# Side-chain swaps in an antibody Fv against PrtN

Target, the Pseudomonas pyocin activator protein PrtN: MREDIEIEALASELEDDLVDRYGLMLGSNALSRELGYASHEAFRKAKQRGRIEVPLFDVPNRRGSFALSKEVATWIAKQRLSLAKLPDGMQEEAQ

Starting Fv: VH: QVQLQESGPGLVKPSETLSLTCTVSGGSVSSSFWSWIRQPPGKGLEWIGYIHRAKRPKYNPSLKSRVTISVDTAKNQFSLNLNSVTAADTAVYYCARLALELTYRERPPPGDSVWGQGTPVTVSS VL: DIVMTQSPLSLPVTPGEPASMSCRSSQSLVDSNGNTFLDWYLQKPGQSPQLLIYLVSKRASGVSDRFSGSGSGTNFTLKISRVEAEDVGVYYCMQDYSLPFTFGPGTKVDIK

Predicted starting complex, target first:
């Protein structure tokens, strides 16, 4: 599908930017910002409620949750391109 | 202006690996989609695969188990390796930047493509 | 895979006259935004393919306005308003809607 080609293209651009800034993975502070949470506390509450859609993992002897830059980039690309293609009724519901 | 030039051996023995290189000038191999396409003698065109931004290759499923596309950013080149060749792999091989329009960009690239001159490859004993 | 078919496979032409050829896809090439991902290429004798038309009807840079594309969904047409001798070659349609990208078998245009 053409949509998959475009999602991968955008994800590739975003991944380069995320890797340049954070390396191969993002910690909780970077995740809260890059996923668009108003605060780190808002991110923690969303995580506690199982609302974080990007795969999270823990690293031994490190605090907080992590995500791969590749997976964050892919998730952002899907949000940007999926929302642009929602039907009008579904677009209103998604707000 | 972007220009593409194929290089590699014109004769490959059956069961060996076909290796071709495309040199990109006037542009960066680390941006855009870079494709390999082949054309058997007297036949049509077959898309082999592409690589985007020096990573994330995609391959034609008909060749996926045998094909690798890779990038050498220092030399501004991308390459094709096709393993275990047979006479059916005899073709002219082209490297190309296909005109892929991406709808999320504010100003999409011009609808043009750039192709190398093609390099004939014969698979023969 | 999306199968592309072309008709006719051989098209003898007379310079100065119009020419028309068609392409059909085994499934729709239209994305959710209404864009249709169908291109036309010309391969002149002894040369690499060159892009003529993209997104069904848009001419590539430097392509004469004698070439026009039309169609929708699964049926597409390339027209040459006045054939010139330099138009000889094989015309391929291609879809870049879905991987793998696929070409039609070509329409060979020759002078009568």
């Amino acid at each position: 599908m053409r949509e998959d080609i475009e999602i991968e293209a955008l994800a590739s651009e975003l991944e380069d930017d995320l890797v340049d800034r954070y390396g191969l993975m993002l910690g909780s502070n970077a995740l809260s910002r890059e996923l668009g949470y108003a605060s780190h506390e808002a991110f923690r509450k969303a995580k506690q409620r199982g609302r974080i859609e990007v795969p999270l993992f823990d690293v031994p002897n490190r605090r907080g949750s992590f995500a791969l830059s590749k997976e964050v980039a892919t998730w952002i690309a899907k949000q940007r391109l999926s929302l642009a293609k929602l039907p009008d009724g579904m677009q209103e519901e998604a707000q | 202006q972007v220009q593409l030039q194929e290089s590699g051996p014109g004769l490959v023995k059956p069961s060996e690996t076909l290796s071709l290189t495309c040199t990109v000038s006037g542009g960066s191999v680390s941006s855009s989609f870079w494709s390999w396409i082949r054309q058997p003698p007297g036949k049509g065109l077959e898309w082999i695969g592409y690589i985007h931004r020096a990573k994330r290759p995609k391959y034609n499923p008909s060749l996926k188990s045998r094909v690798t596309i890779s990038v050498d950013t220092a030399k501004n080149q991308f390459s094709l390796n096709l393993n275990s060749v047979t006479a059916a792999d005899t073709a002219v091989y082209y490297c190309a930047r296909l005109a892929l329009e991406l709808t999320y960009r504010e100003r999409p690239p011009p609808g043009d493509s750039v192709w190398g001159q093609g390099t004939p490859v014969t698979v023969s004993s | 895979d999306i199968v592309m078919t072309q008709s006719p496979l051989s098209l003898p032409v007379t310079p100065g006259e119009p020419a028309s050829m068609s392409c059909r896809s085994s499934q729709s090439l239209v994305d959710s935004n209404g864009n249709t991902f169908l291109d036309w290429y010309l391969q002149k004798p002894g040369q690499s393919p060159q892009l003529l038309i993209y997104l069904v009807s848009k001419r590539a840079s430097g392509v004469s306005d004698r070439f026009s594309g039309s169609g929708s969904g699964t049926n597409f047409t390339l027209k040459i308003s006045r054939v010139e001798a330099e138009d000889v070659g094989v015309y391929y349609c291609m879809q870049d809607y879905s991987l793998p990208f696929t070409f039609g078998p070509g329409t060979k245009v020759d002078i009568k």

Antibody residues carry H: (heavy) or L: (light) and are numbered sequentially along each chain; unprefixed residues belong to the target. All structures and binding changes were computed predictions, not observations.

The site lay mainly along PrtN's acidic N-terminal helix. The light chain met Met1, Arg2, Glu3 and Ile5. CDR-H3 reached from Arg2 past Glu6 to Glu13, while basic side chains in CDR-H2 paired with Glu8, Glu15 and Asp16.

Each trial was made from and compared with the reference, the best design up to that point.

## Trial 1: H:H52Y, H:R56P, H:P108L

H:His52 rested against Ala9, H:Arg56 formed a salt bridge with Glu15, and H:Pro108 had no lasting contact. Due to these swaps, the predicted interaction was reinforced, and all three entered the reference.

H:Tyr52 spanned Ala9, Ser12 and Glu13 and hydrogen-bonded to Glu13, while H:Pro56 and H:Leu108 made no consistent contact. Tyrosine's longer reach may have outweighed the lost salt bridge, although no swap was tested alone.

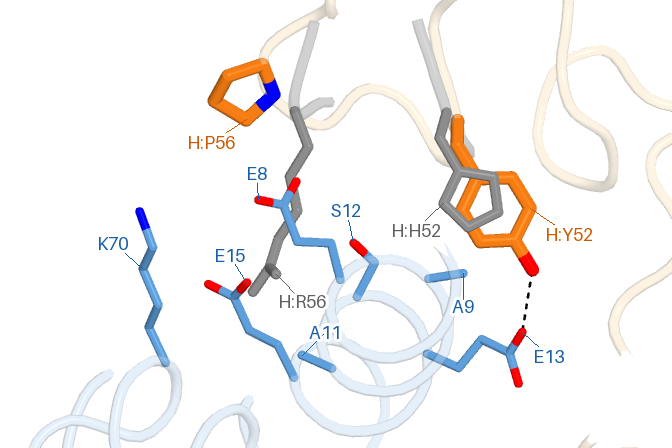
H:H52Y and H:R56P near Ala9, Ser12, Glu13 and Glu15, with old side chains gray, new ones orange and target residues blue. Throughout, dashed lines are the polar contacts of just the one model drawn; the text counts only contacts that most of the models share.

## Trial 2: H:Y104N, L:Y97D, L:L99D

H:Tyr104 touched Glu6, Leu10, Glu13 and Leu81, hydrogen-bonding to Glu13 and the Leu10 backbone. L:Tyr97 covered Met1 and Arg2, and L:Leu99 met Ile5. Predicted affinity after these swaps stood far below that of the reference.

No reliable pose emerged. Trading large packing groups for small polar ones, two of them negative, plausibly suited this acidic helix poorly.

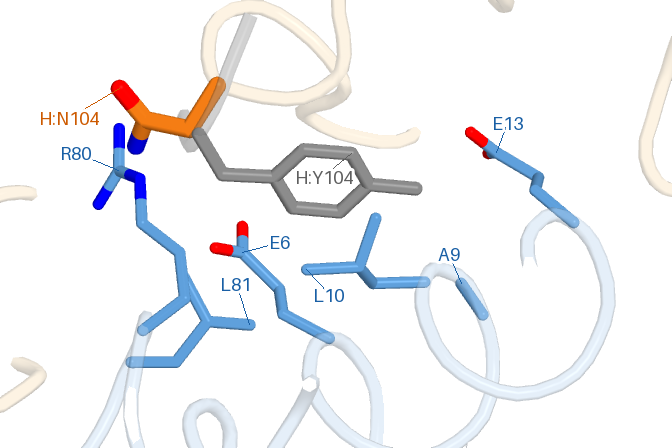
H:Y104N laid onto the reference pose, near Leu10, Glu13 and Leu81.

## Trial 3: H:F33H, L:F37N

H:Phe33 lay against Ala9, and L:Phe37 against Arg2. Per the model, the pair probably impaired recognition severely.

H:His33 only grazed Ala9. L:Asn37 added a hydrogen bond to Arg2, but CDR-H3 lost contacts with Arg2 and Glu6. The new bond apparently could not replace what the phenyl rings provided.

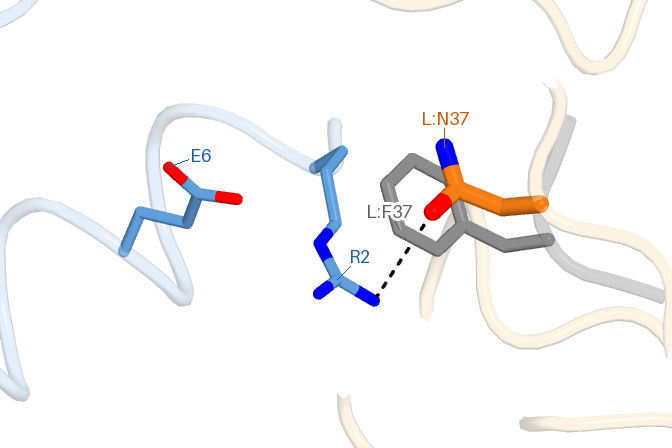
L:F37N beside Arg2 and Glu6.

## Trial 4: H:K55R, H:L100K

H:Lys55 touched Ser12 and formed salt bridges with Glu15 and Asp16; H:Leu100 leaned on Arg2. What this variant did to predicted binding was reduce it sharply.

The complex could not be placed with confidence. One possible cause was repulsion between H:Lys100 and Arg2, a positive spot on an acidic helix.

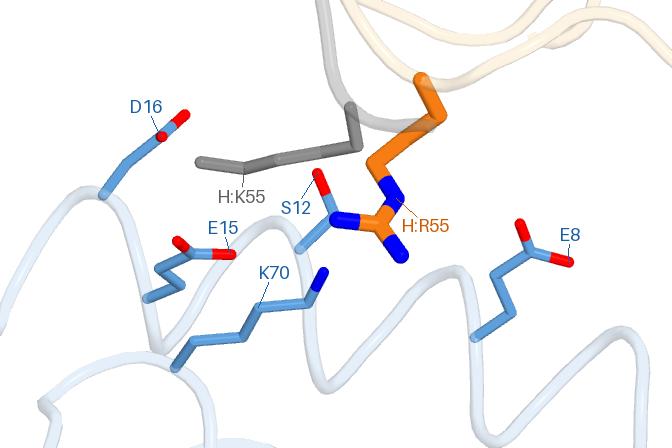
H:K55R near Ser12, Glu15 and Asp16.

## Trial 5: H:L100F, L:D96E, L:L99W

H:Leu100 touched Arg2, L:Asp96 paired with its charge, and L:Leu99 contacted Ile5. For this variant, the modelled interface bound far worse.

H:Phe100 reached Arg2 and Ile5, and L:Trp99 still met Ile5, but L:Glu96 lost the salt bridge, keeping only a backbone hydrogen bond. All three side chains grew, suggesting crowding around Arg2.

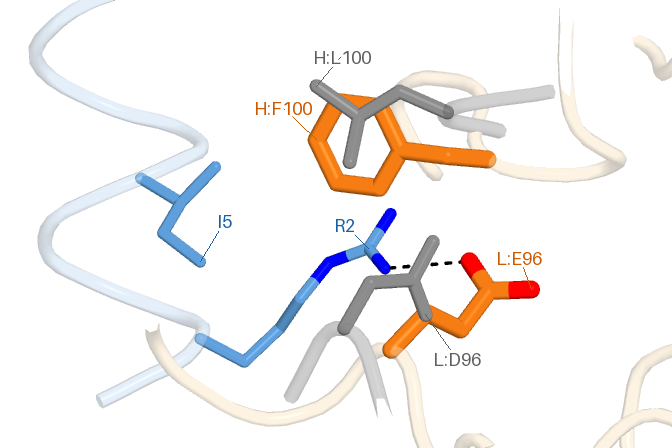
H:L100F and L:D96E around Arg2 and Ile5.

## Trial 6: H:Y104G, L:D31S, L:F37L

H:Tyr104 lay between the N-terminal helix and Leu81, L:Asp31 sat near the like-charged Glu3, and L:Phe37 touched Arg2. Seemingly, the variant's computed affinity was lower than the reference's.

L:Ser31 and L:Leu37 both contacted Arg2, but H:Gly104 merely brushed Arg80, and its loop neighbours lost packing. Losing the ring probably cost more than any relief from repulsion returned.

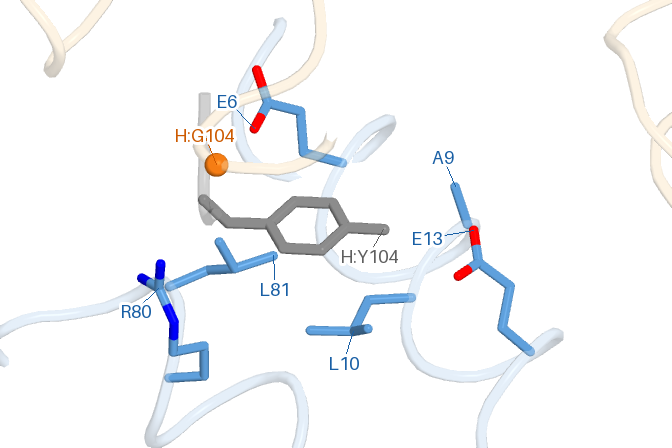
H:Y104G near Leu10, Glu13, Arg80 and Leu81.

## Trial 7: H:Y52F, H:K55R

H:Tyr52 hydrogen-bonded to Glu13, and H:Lys55 paired with Glu15 and Asp16. Due to these swaps, the predicted interaction was undermined.

H:Phe52, lacking the hydroxyl, kept Ala9 and Ser12 but lost Glu13. H:Arg55 lay along Glu8, Ala11 and Ser12 without salt bridges. Both conservative swaps thus removed polar contacts, and either could have been responsible.

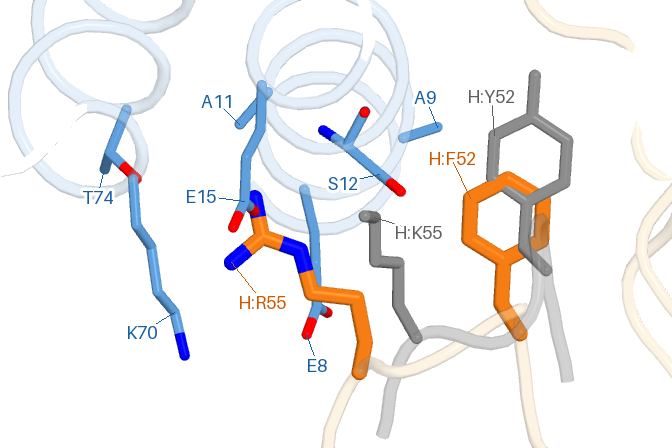
H:Y52F and H:K55R near Glu8, Ala9, Ala11 and Ser12.

## Trial 8: H:R53K, H:T103R

H:Arg53 touched Ser12 and Glu13 and paired with Asp16. H:Thr103 held Glu6 through backbone and side-chain hydrogen bonds. Modelled affinity afterwards stood below that of the reference.

H:Lys53 kept only the salt bridge. H:Arg103 paired with Glu6 and reached Leu81, but gave up threonine's hydrogen bonds. Complementary charge was apparently no substitute for close fit.

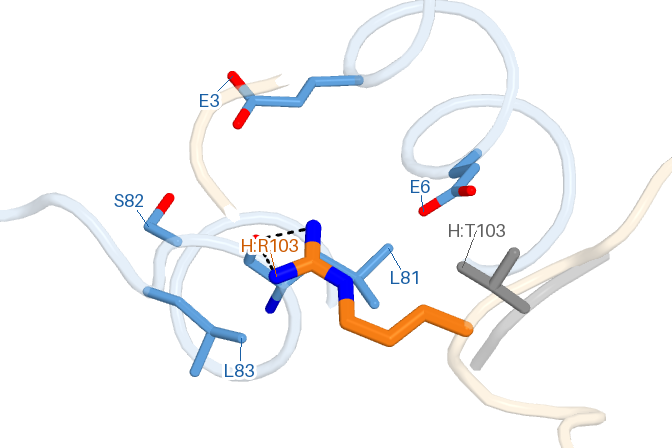
H:T103R near Glu6 and Leu81.

## Trial 9: H:K55R, L:S32A

H:Lys55 bridged Glu15 and Asp16, while L:Ser32 hydrogen-bonded to Glu3 and touched Leu83. Per the model, these swaps probably impaired recognition.

H:Arg55 spread over Glu8, Ala11, Ser12 and Lys70 and paired with Glu15, yet again missed Asp16. L:Ala32 retained only the backbone bond to Glu3. Broader contact seemingly did not repay those polar losses.

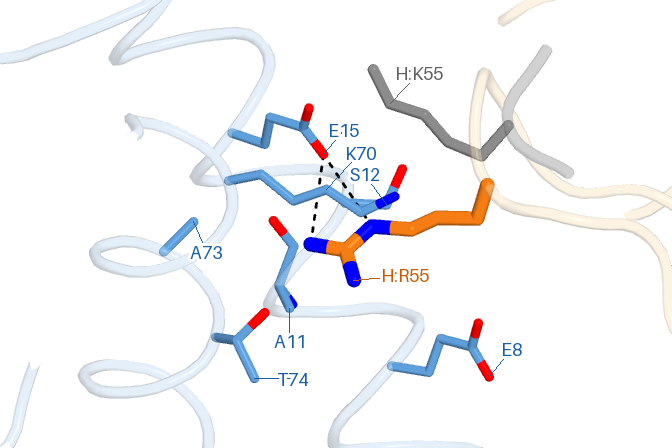
H:K55R among Glu8, Ala11, Ser12, Glu15 and Lys70.

## Trial 10: H:K55Y, H:L102Y, H:Y104N

H:Lys55 engaged Glu15 and Asp16, H:Leu102 covered Ala9, and H:Tyr104 touched Glu6, Leu10, Glu13 and Leu81. The variant's effect on predicted binding was to reduce it greatly.

The pose shifted. H:Tyr55 hydrogen-bonded to Ser12 and Asp16, H:Tyr102 met Glu6, and H:Asn104 retained only Leu81. H:Arg53 exchanged Asp16 for Glu13. Disturbing several anchors together may have let the Fv slide.

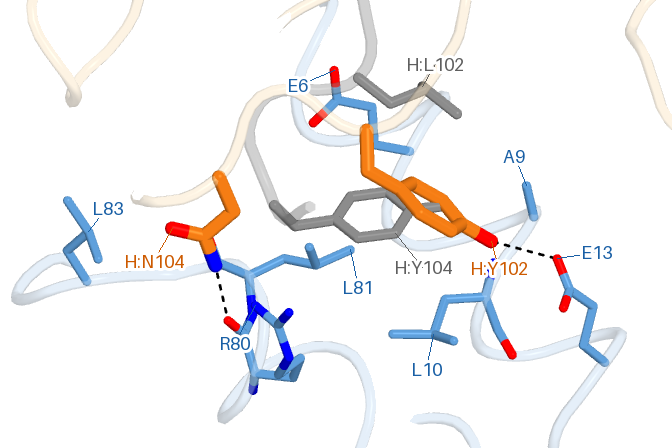
H:Y104N and H:L102Y near Glu6, Ala9 and Leu81, with the old binder laid onto the new pose.

## Trial 11: H:Y50E, H:Y52D, H:R53K

H:Tyr50 grazed Ile5, H:Tyr52 covered Ala9, Ser12 and Glu13, and H:Arg53 paired with Asp16. For this variant, the interface was predicted to bind far worse.

No dependable structure resulted. The added carboxylates were plausibly repelled by the helix's glutamates, compounding the loss of aromatic packing.

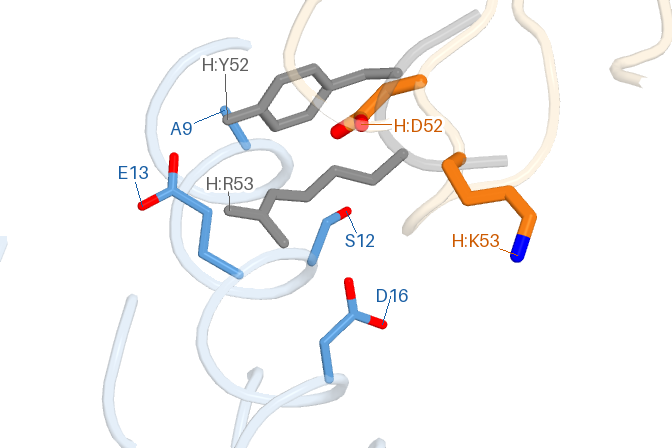
H:Y52D and H:R53K laid onto the reference pose, near Ala9, Ser12, Glu13 and Asp16.

## Trial 12: H:E101P, H:T103S

H:Glu101 made only a backbone hydrogen bond to Arg2; H:Thr103 packed against and hydrogen-bonded to Glu6. Seemingly, the variant's computed affinity was higher, and it became the reference.

H:Pro101 and H:Ser103 preserved those hydrogen bonds while some packing disappeared, so the contacts did not explain the gain. Proline may have stiffened the loop, or removing a negative charge may have helped, but serine's share could not be separated.

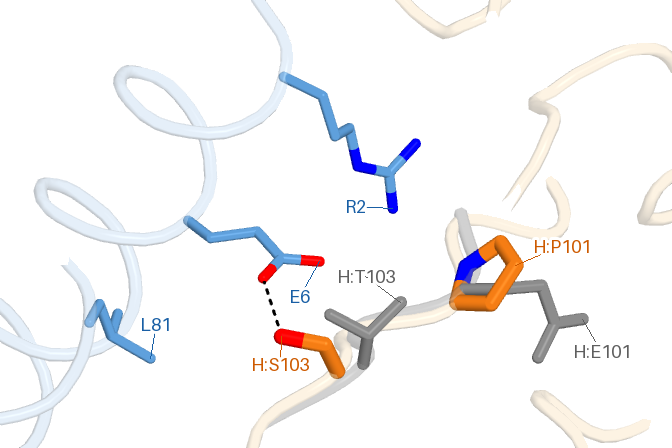
H:E101P and H:T103S near Arg2, Glu6 and Leu81.

## Trial 13: H:Y52N, H:R53H, H:L100M

H:Tyr52 and H:Arg53 together held Ala9, Ser12, Glu13 and Asp16, and H:Leu100 touched Arg2. Due to these swaps, the predicted interaction was badly undermined.

H:Asn52 and H:Met100 scarcely reached the target, and H:His53 made no lasting contact. The pose moved, with H:Ser103 leaving Glu6 for Glu13. The replaced residues had probably helped keep the helix in register.

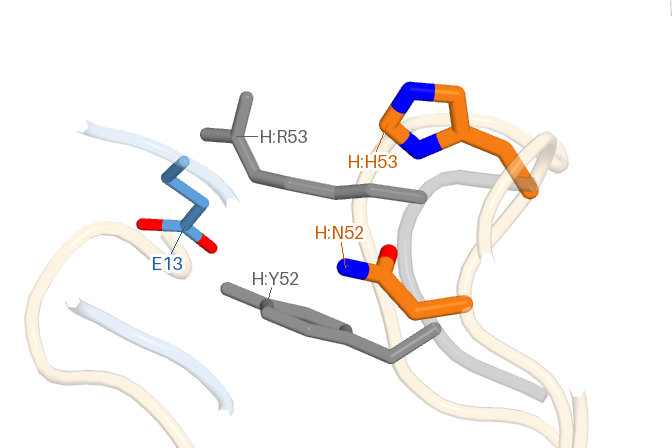
H:Y52N and H:R53H near Glu13, with the old binder laid onto the new pose.

## Trial 14: H:Y52K, H:S103H, L:S32N

H:Tyr52, H:Ser103 and L:Ser32 hydrogen-bonded to Glu13, Glu6 and Glu3, respectively. Per the model, the swaps probably impaired recognition by a wide margin.

The pose was too uncertain to interpret. Each swap removed a hydroxyl that had faced a glutamate, and the replacements may have lacked the geometry to stand in.

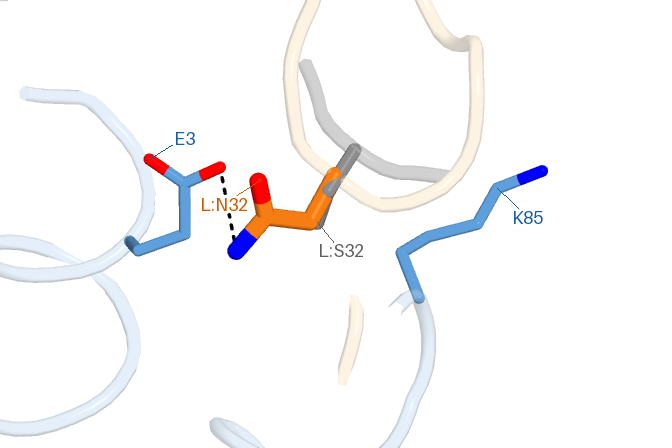
L:S32N near Glu3 and Lys85.

## Trial 15: H:Y52T, L:Y97N

H:Tyr52 lay over Ala9, Ser12 and Glu13. L:Tyr97 covered Met1 and Arg2 and bonded backbone to backbone with Arg2. What the pair did to predicted binding was reduce it steeply.

No trustworthy pose was found. Threonine offered a hydroxyl but probably lacked tyrosine's reach, and both swaps removed broad packing surfaces.

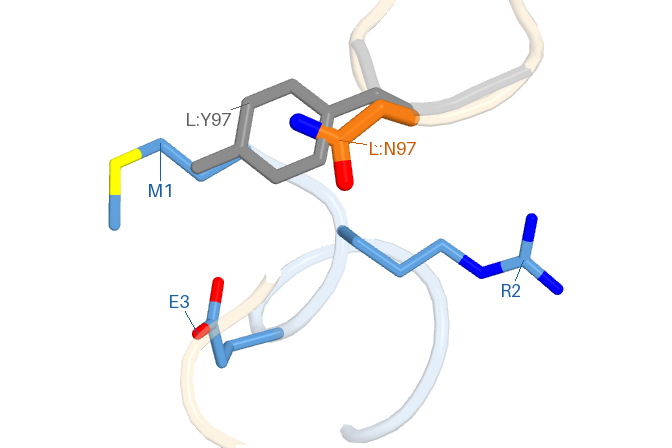
L:Y97N laid onto the reference pose, beside Met1, Arg2 and Glu3.

## The final design and what the predictions favored

The best design came from trial 12 and carried H:H52Y, H:R56P, H:E101P, H:T103S and H:P108L. It was predicted to bind far better than the start, with moderate confidence in its interface.

Final Fv: VH: QVQLQESGPGLVKPSETLSLTCTVSGGSVSSSFWSWIRQPPGKGLEWIGYIYRAKPPKYNPSLKSRVTISVDTAKNQFSLNLNSVTAADTAVYYCARLALPLSYRERLPPGDSVWGQGTPVTVSS VL: DIVMTQSPLSLPVTPGEPASMSCRSSQSLVDSNGNTFLDWYLQKPGQSPQLLIYLVSKRASGVSDRFSGSGSGTNFTLKISRVEAEDVGVYYCMQDYSLPFTFGPGTKVDIK

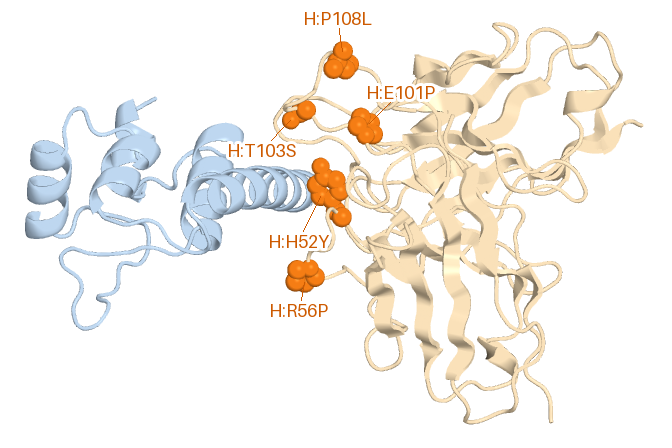
The final complex, with the target pale blue, the binder pale orange and side chains that differ from the start as orange spheres.

Because swaps always came in groups, preferences at single positions remained inferences. At the middle of the helix, the predictions favored H:Tyr52 and H:Tyr104, whose rings packed around Ala9 while their hydroxyls reached Glu13. Small hydroxyl side chains suited Glu6 (serine or threonine at H:103) and Glu3 (L:Ser32). H:Arg53 and H:Lys55 supplied positive charge for Asp16.

Around Arg2, the favored arrangement was the short acid L:Asp96 with packing from H:Leu100, L:Phe37 and L:Tyr97; H:101 contributed through its backbone and accepted proline. Nonpolar L:Leu99 and H:Phe33 covered Ile5 and Ala9.

The predictions argued against shrinking the interface aromatics, adding acids opposite the acidic helix, putting bulk or positive charge beside Arg2, and assuming that side chains of the same charge were interchangeable.